# Mutating a minibinder against CpaE

The target is the bacterial pilus assembly protein CpaE: MLSVDLANQLHDAGLIWSPLAGDRFVVDRPGMTHDVFYLADMTVEVHEFVGGSVIGFNGVAEWALDSVALDDTVWLPREDQLRAVLGHDFVGLGKRGTEPDDVYAVVALVEGAPQTFTHRNAEEAYGLATLAVLAHRH

The starting binder, 66 residues long: RRKIREIVERKLREFLKGIEELELIKEKENVFWYLVKYKGQEYLVIAKYDPETNSALFNFFIKAPR

Folding the sequences together gives this model.
Amino acid sequence: MLSVDLANQLHDAGLIWSPLAGDRFVVDRPGMTHDVFYLADMTVEVHEFVGGSVIGFNGVAEWALDSVALDDTVWLPREDQLRAVLGHDFVGLGKRGTEPDDVYAVVALVEGAPQTFTHRNAEEAYGLATLAVLAHRH
Amino acid sequence: RRKIREIVERKLREFLKGIEELELIKEKENVFWYLVKYKGQEYLVIAKYDPETNSALFNFFIKAPR
């Protein structure tokens, strides 16, 4: 899974989260960065008052992620989402080396030139590539 | 004392009978963020209180397993 440290760097580099069901995030608070939460495709909304009335409906979490909530969350993109962010700058994925020292290698165009980003975790390698690409986009 | 917070927490406990742990982690205006442990599962719960209807809207986000 993408490290929270790299997710924070991607956020600071301008990665935009358009929340979808199944997405992962952390709350941007001291002591909470170890707790990963999922955006549900179904939420229960309950309205109650003294006397027991309950109103529930299926809502996307967009109410909870309006301007106040989004400022306090950091998206943890999946490998496929990072590849989509790279878009036409994605060149390829491979493995380098031999067991037990082999790593994933993501190749991406950074300022039009291919660069290789390696990590034992493929998602982290994609994250490193995406960070480098975002640092040079406008 | 925190009357709106008490109302919101009461409504949450009425909806989720048997909450094991409940911790307020953020409060701004009428929006409250709770860490909730319920039936062994951990949630982030974001509540918005509507004073016109005296109601609370709860969104639940399940914590990922390790």

Every structure and binding effect described here is a prediction, and none has been measured.

## L44I + A56L

L44I + A56L: a worse binder, by prediction. The mutant moves a side-chain branch in the binder's third strand and adds bulk to its fourth. Neither it nor the starting design docks convincingly, so there are no reliable contacts to explain the loss. The starting sequence remains the working design.

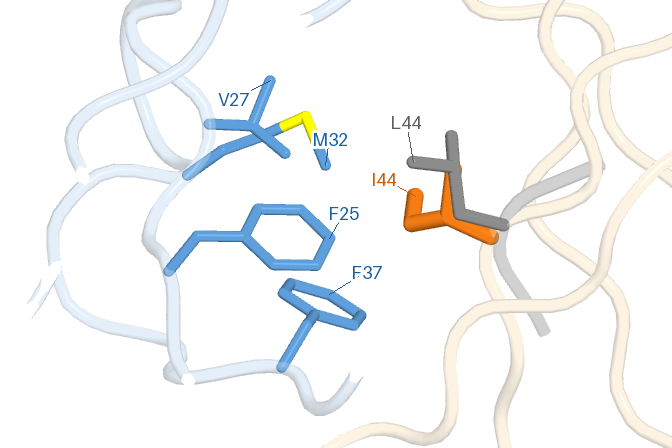
L44I near target F25, V27, M32 and F37, with the old side chain gray, the new one orange and the target's residues blue. Only one of the repeated predictions is pictured each time, with dashes for its possible hydrogen bonds; the description keeps to bonds found in a majority of the models.

## Y43F + F58L

Incorporating Y43F + F58L should leave affinity about where it is. Binder strand 3 loses a hydroxyl and strand 4 an aromatic ring. With the placement still uncertain, this says little about either position, and we keep neither mutation.

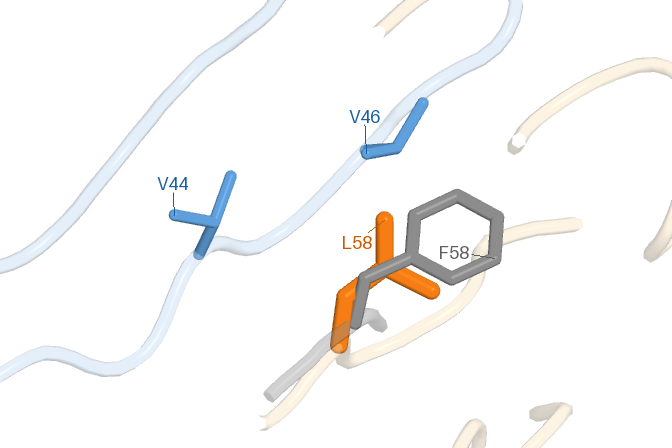
F58L with target V44 and V46.

## I62P

With I62P in place, the binder is predicted to far outperform the working design. A credible pose now appears, with P62, at the end of binder strand 4, making a backbone hydrogen bond to target Y38 and resting against target A40. Proline has no amide hydrogen, so it must be bonding through its carbonyl. Its ring restricts the backbone and may hold the strand end in a shape that suits the target. This becomes the working design.

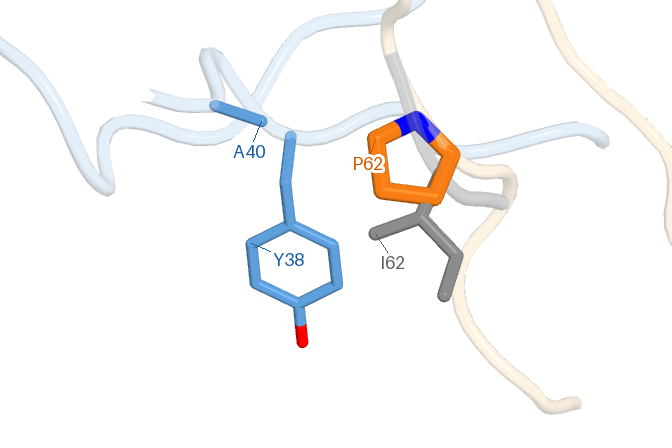
I62P with target Y38 and A40.

## F60H + K63E

Modelling F60H + K63E suggests much poorer binding to the target, and the pose becomes unreliable. In the working design, F60 on strand 4 lies against target V44, while K63, in the following loop, contacts target F37 and forms a salt bridge with target D35. Histidine makes a hydrophobic contact more polar, and glutamate brings like charges together. Either could be responsible, and both are dropped.

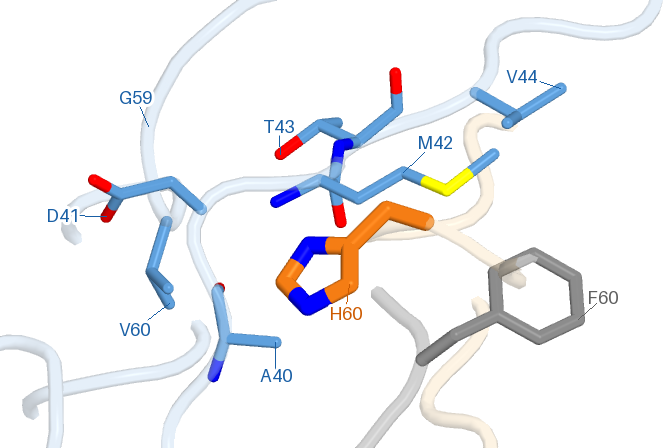
F60H, laid onto the earlier design's pose, with target residues including M42, T43 and V44.

## S55I

S55I: weaker predicted binding. The serine on binder strand 4 sits against target H47, whereas isoleucine loses that contact and only grazes the target's S53 and I55. A larger, purely hydrophobic side chain seems a poor fit beside the histidine, so serine stays.

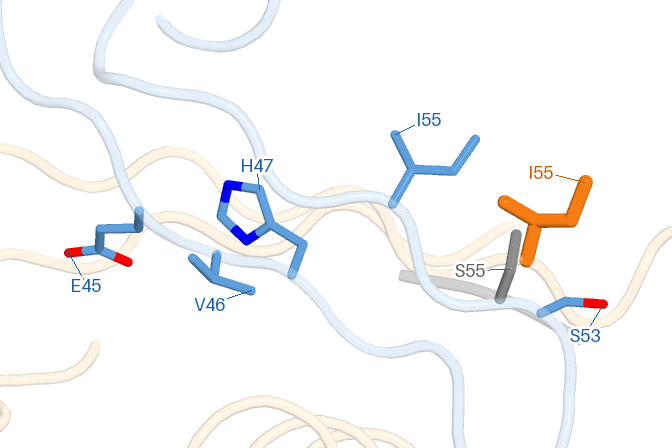
S55I with target H47, S53 and I55.

## L35F

Incorporating L35F is expected to reduce affinity. The leucine on binder strand 2 nestles against target M32, but phenylalanine finds no lasting partner, and the binder's nearby W33 moves from target S67 to A69. The rigid ring probably cannot fit where leucine does, and we keep L35.

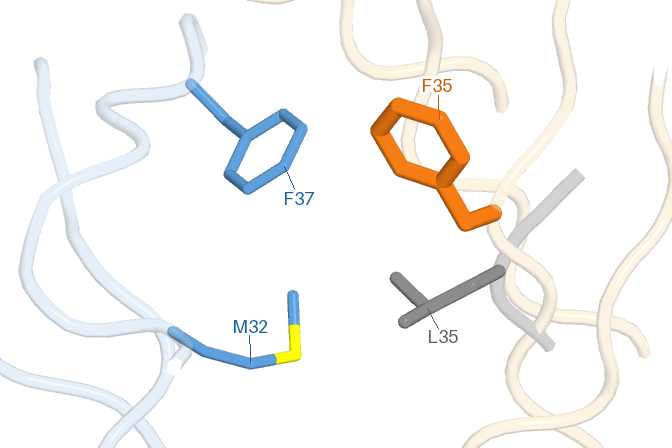
L35F with target M32 and F37.

## I25L + F61Y

With I25L + F61Y in place, the modelled binder underperforms the working design. On binder strand 1, leucine keeps the backbone hydrogen bond to target R29 and the contact with target M32, but no longer packs against the arginine. On strand 4, tyrosine retains target F25, Y38 and L39 while losing V60 and V68. A hydroxyl may be unwelcome in that greasy patch, though both positions give up packing and we cannot separate them. Neither is kept.

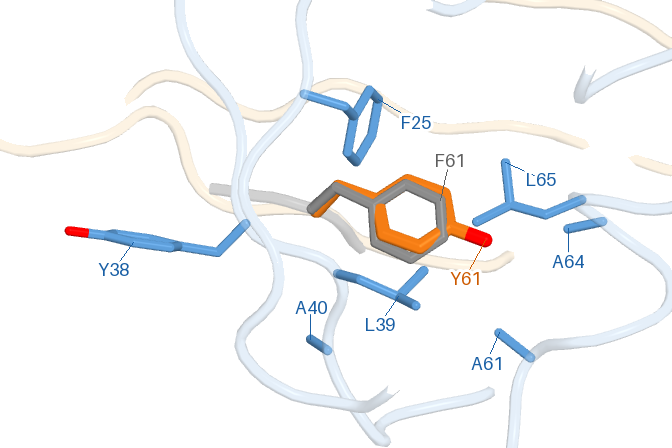
F61Y with target residues including F25, Y38 and L39.

## F15Y + P62I

The prediction for F15Y + P62I suggests poorer binding to the target. Y15, in the binder's helix, keeps target V44 and V46 but loses V54. The restored I62 still hydrogen-bonds to target Y38 but no longer touches A40. We set the mutant aside. Notice, though, that it is simply the starting sequence with F15Y and yet has a defined pose, which hints that the lost proline is the costly part.

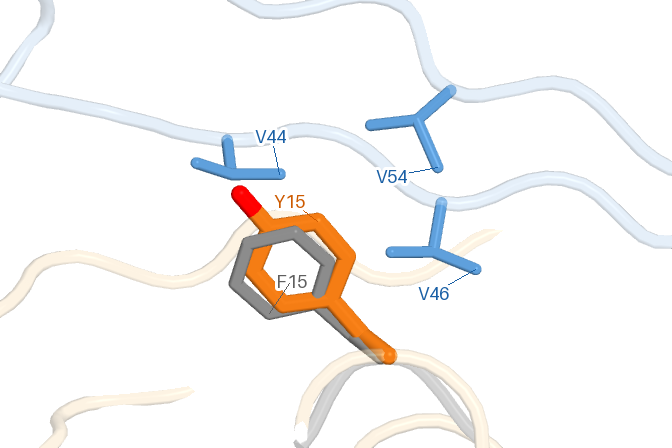
F15Y with target V44, V46 and V54.

## P62L

P62L: a worse binder in the model. Like isoleucine, leucine preserves the binder's backbone hydrogen bond to target Y38 and loses the contact with target A40. A hydrophobic side chain alone is apparently not enough here; proline's compact shape or backbone restraint is the likelier advantage. P62 stays.

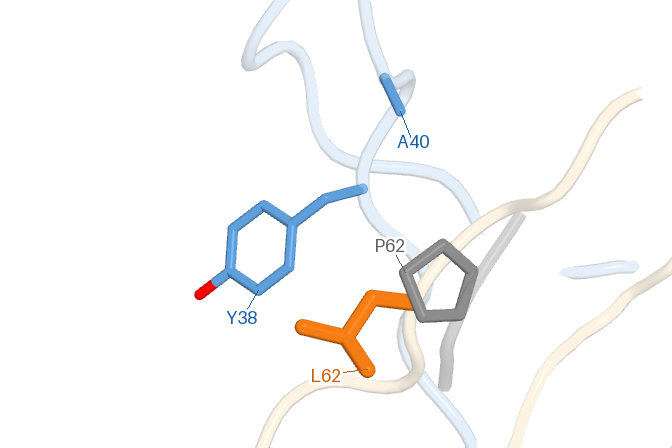
P62L with target Y38 and A40.

## K63Y

Incorporating K63Y is predicted to lower affinity. Tyrosine in this binder loop still contacts target D35 and F37, but offers the aspartate a neutral hydrogen bond in place of a salt bridge. The whole binder shifts, gaining a salt bridge from K28 to target D72 while R10 and K11 lose theirs to target E48. The positive charge probably helps fix the pose, and we retain lysine.

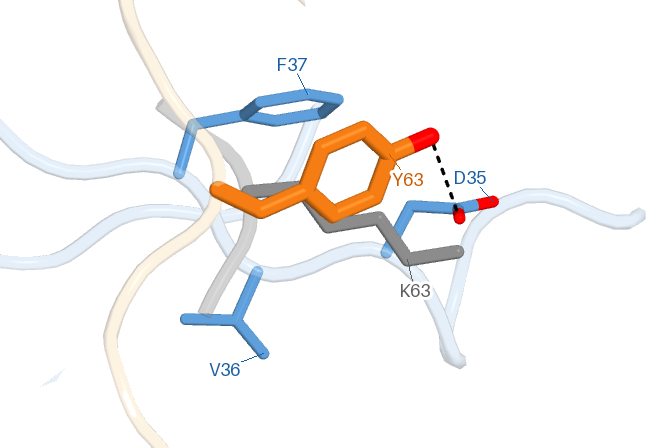
K63Y with target D35, V36 and F37.

## K11F + F15Y

With K11F + F15Y in place, the binder is expected to outperform the working design by a wide margin. Both mutations lie in the binder's helix. F11 gives up lysine's salt bridge to target E48 and packs against that residue and V46. Y15 keeps target V44 and V46 and exchanges V54 for I55 and F57. Elsewhere, binder R66 gains a salt bridge to target D35.

The two rings, one helical turn apart, plausibly cover the target's exposed valines better than lysine and phenylalanine do. Neither is tested alone in this background, so the credit belongs to the pair, and both enter the working design.

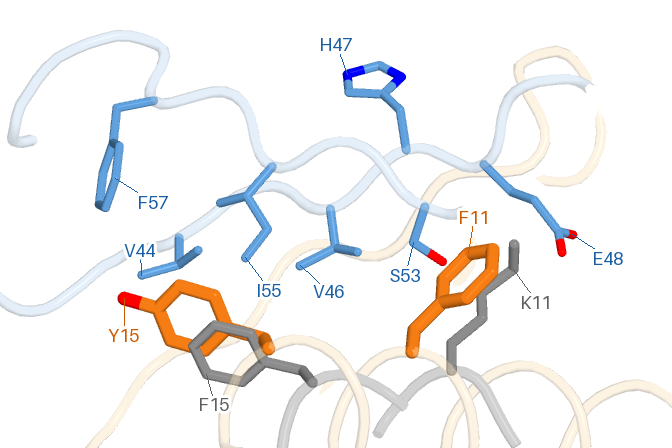
K11F + F15Y with target residues including V44, V46, E48, I55 and F57.

## K26F

Modelling K26F suggests essentially unchanged binding to the target. Binder strand 1 loses its salt bridge to target D72, and the new ring leans on target R29. Either the contacts compensate or neither contributes much. The lysine stays.

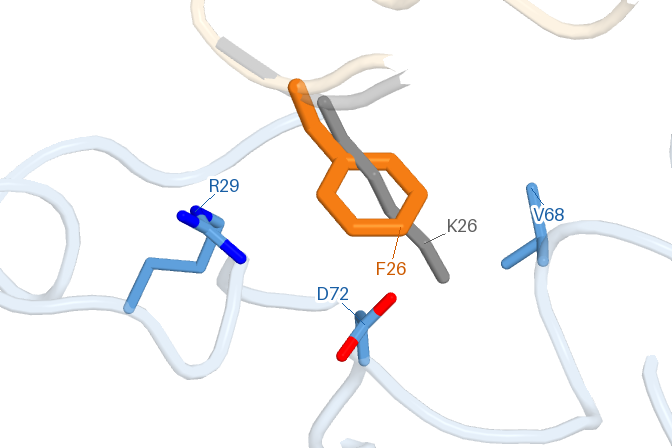
K26F with target R29, V68 and D72.

## A56L + F61K

A56L + F61K: a far worse predicted binder, with no dependable pose. Both positions are on binder strand 4, where A56 makes a backbone hydrogen bond to target V46 and F61 sits among target F25, Y38, L39 and L65. Putting a charge into that hydrophobic cluster is an obvious suspect, but leucine could also crowd the strand pairing. Both are discarded.

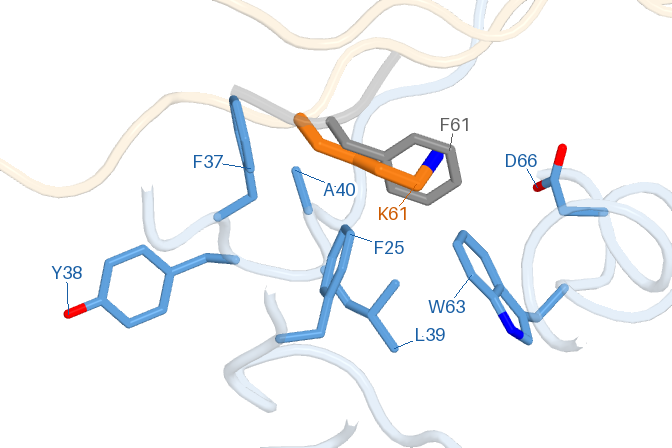
F61K with target residues including F25, Y38 and L39.

## E14S + R66S

Incorporating E14S + R66S should make little difference to predicted affinity. In the binder's helix, position 14 loses its hydrogen bond to target S53 and just brushes target V46. At the C terminus, position 66 loses its contacts with target H34 and its salt bridge to D35. These polar interactions seem dispensable, perhaps because water replaces them easily. The working design is unchanged.

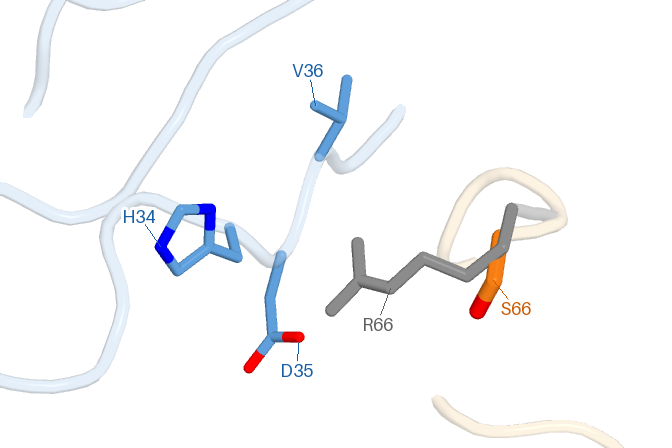
R66S with target H34, D35 and V36.

## F58K

With F58K in place, the binder is predicted to fall far short of the working design. F58, in the middle of binder strand 4, makes a backbone hydrogen bond to target V44 and packs against V46. Lysine maintains neither. The pose shifts, and the binder's R10 and F11 lose their hold on target E48. A hydrophobic side chain here probably supports both the strand pairing and the adjacent helix, so F58 stays.

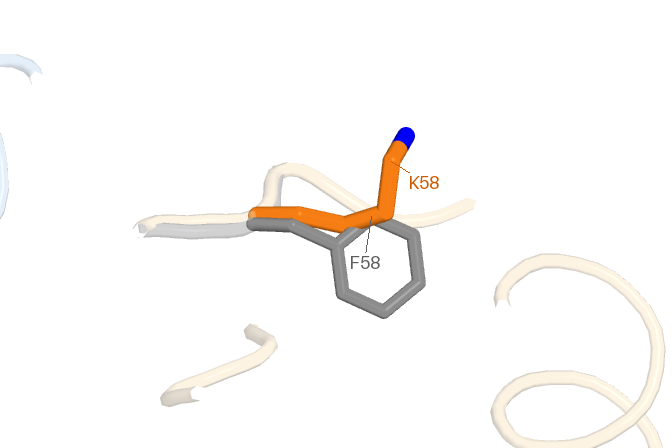
F58K, with the old binder laid onto the new pose and no target residue close enough to be drawn.

## F61M + P62I

The calculation for F61M + P62I suggests poorer binding to the target. At the end of binder strand 4, methionine keeps target F25, Y38 and L39 but loses L65. Isoleucine bonds to and packs against target Y38, yet again misses A40. The result fits the earlier proline replacements, so we cannot tell what methionine itself costs. Neither goes forward.

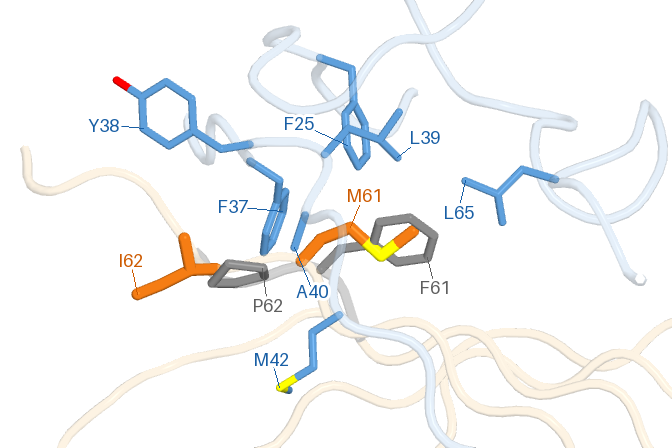
F61M + P62I with target residues including F25, Y38, L39, A40 and L65.

## K48R + A64E

K48R + A64E: a better binder, by prediction. K48 on binder strand 3 has no persistent target contact, whereas arginine lies against target W63 and forms a salt bridge with D66. Its flat, charged guanidinium suits an aromatic ring next to an acid. In the binder's tail, E64 keeps the backbone hydrogen bond and packing with target V36, and trades contact with target Y38 for R24. The opposite charges may help, although no salt bridge appears there. Either mutation could supply the gain, and both join the working design.

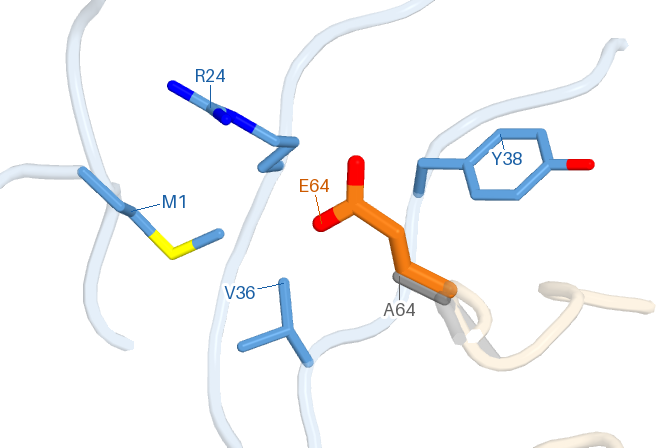
A64E with target M1, R24, V36 and Y38.

## S55T

Incorporating S55T is not expected to alter affinity appreciably. Threonine on binder strand 4 contacts target H47 just as serine does. Since isoleucine is also beta-branched and fares worse, small size or the hydroxyl seems to be what counts. We stay with serine.

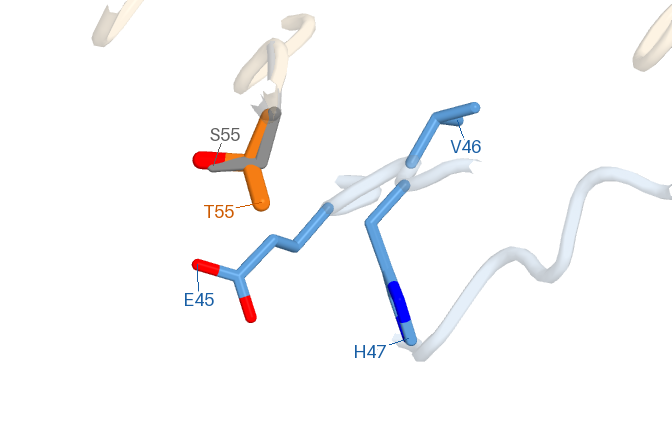
S55T with target E45, V46 and H47.

## K26F + L57E

With K26F + L57E in place, the modelled binder badly underperforms the working design. F26 again swaps target D72 for R29. L57, on binder strand 4, packs against target T43, E45 and W63; glutamate abandons these for the target's I55 and F57. The binder shifts, and its R10 and F11 lose target E48. Because K26F alone is neutral in an earlier background, the likelier cause is an acid placed beside target E45 at the expense of hydrophobic packing. Neither mutation is kept.

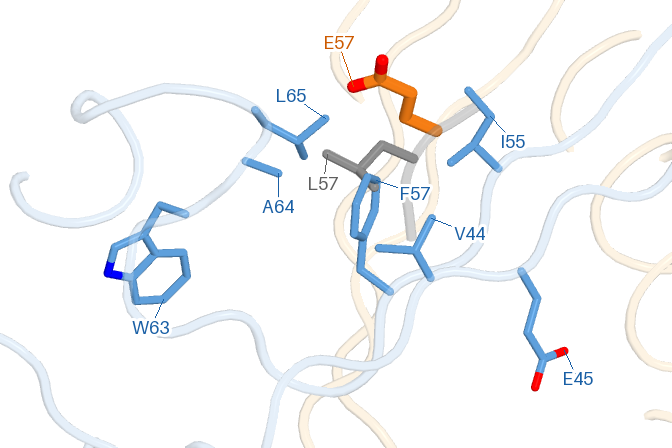
L57E with target residues including E45, I55, F57 and W63.

## The final design

The best design carries K11F + F15Y + K48R + I62P + A64E. It has a confidently modelled interface and is predicted to bind far better than the starting design.

Its sequence: RRKIREIVERFLREYLKGIEELELIKEKENVFWYLVKYKGQEYLVIARYDPETNSALFNFFPKEPR

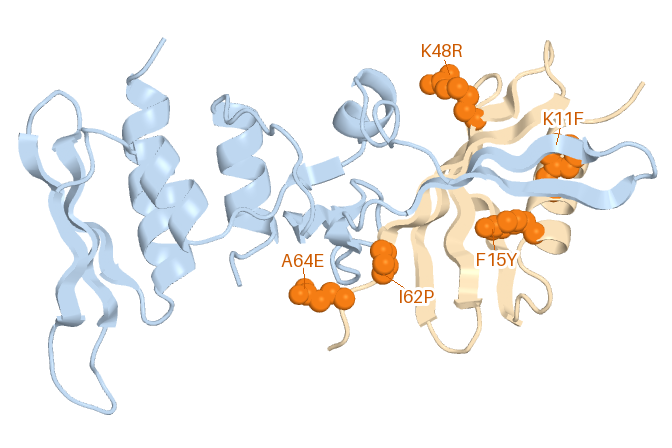
The whole final complex, with the target pale blue, the binder pale orange and the side chains that differ from the start as orange spheres.

## What CpaE wants from a binder

The predictions favor a binder strand that pairs with the target's backbone, here through A56, F58, F60, P62 and E64 to target V46, V44, M42, Y38 and V36, respectively. Along it, they favor hydrophobic side chains: L57 against target W63, F58 and F60 over the target's valines, and F61 among target F25, Y38 and L39. Position 62 does best as proline, and position 55 as a small hydroxyl-bearing residue.

Around that strand, the models prefer the aromatic pair F11 and Y15 over target V44 and V46, and leucine at 35 against target M32. Positive charges suit the target's acids, with K63 facing D35, R10 facing E48, and R48, adopted together with E64, facing D66 and W63. Binder positions 14, 26 and 66 look tolerant.

The predictions argue against extra bulk at binder positions 35 and 55, replacing P62 with a branched hydrophobic residue, and removing the positive charge at 63. Above all, they disfavor making the paired strand's hydrophobic positions charged or polar. Only position 58 shows this in isolation, but every mutant with a large predicted loss contains such a change.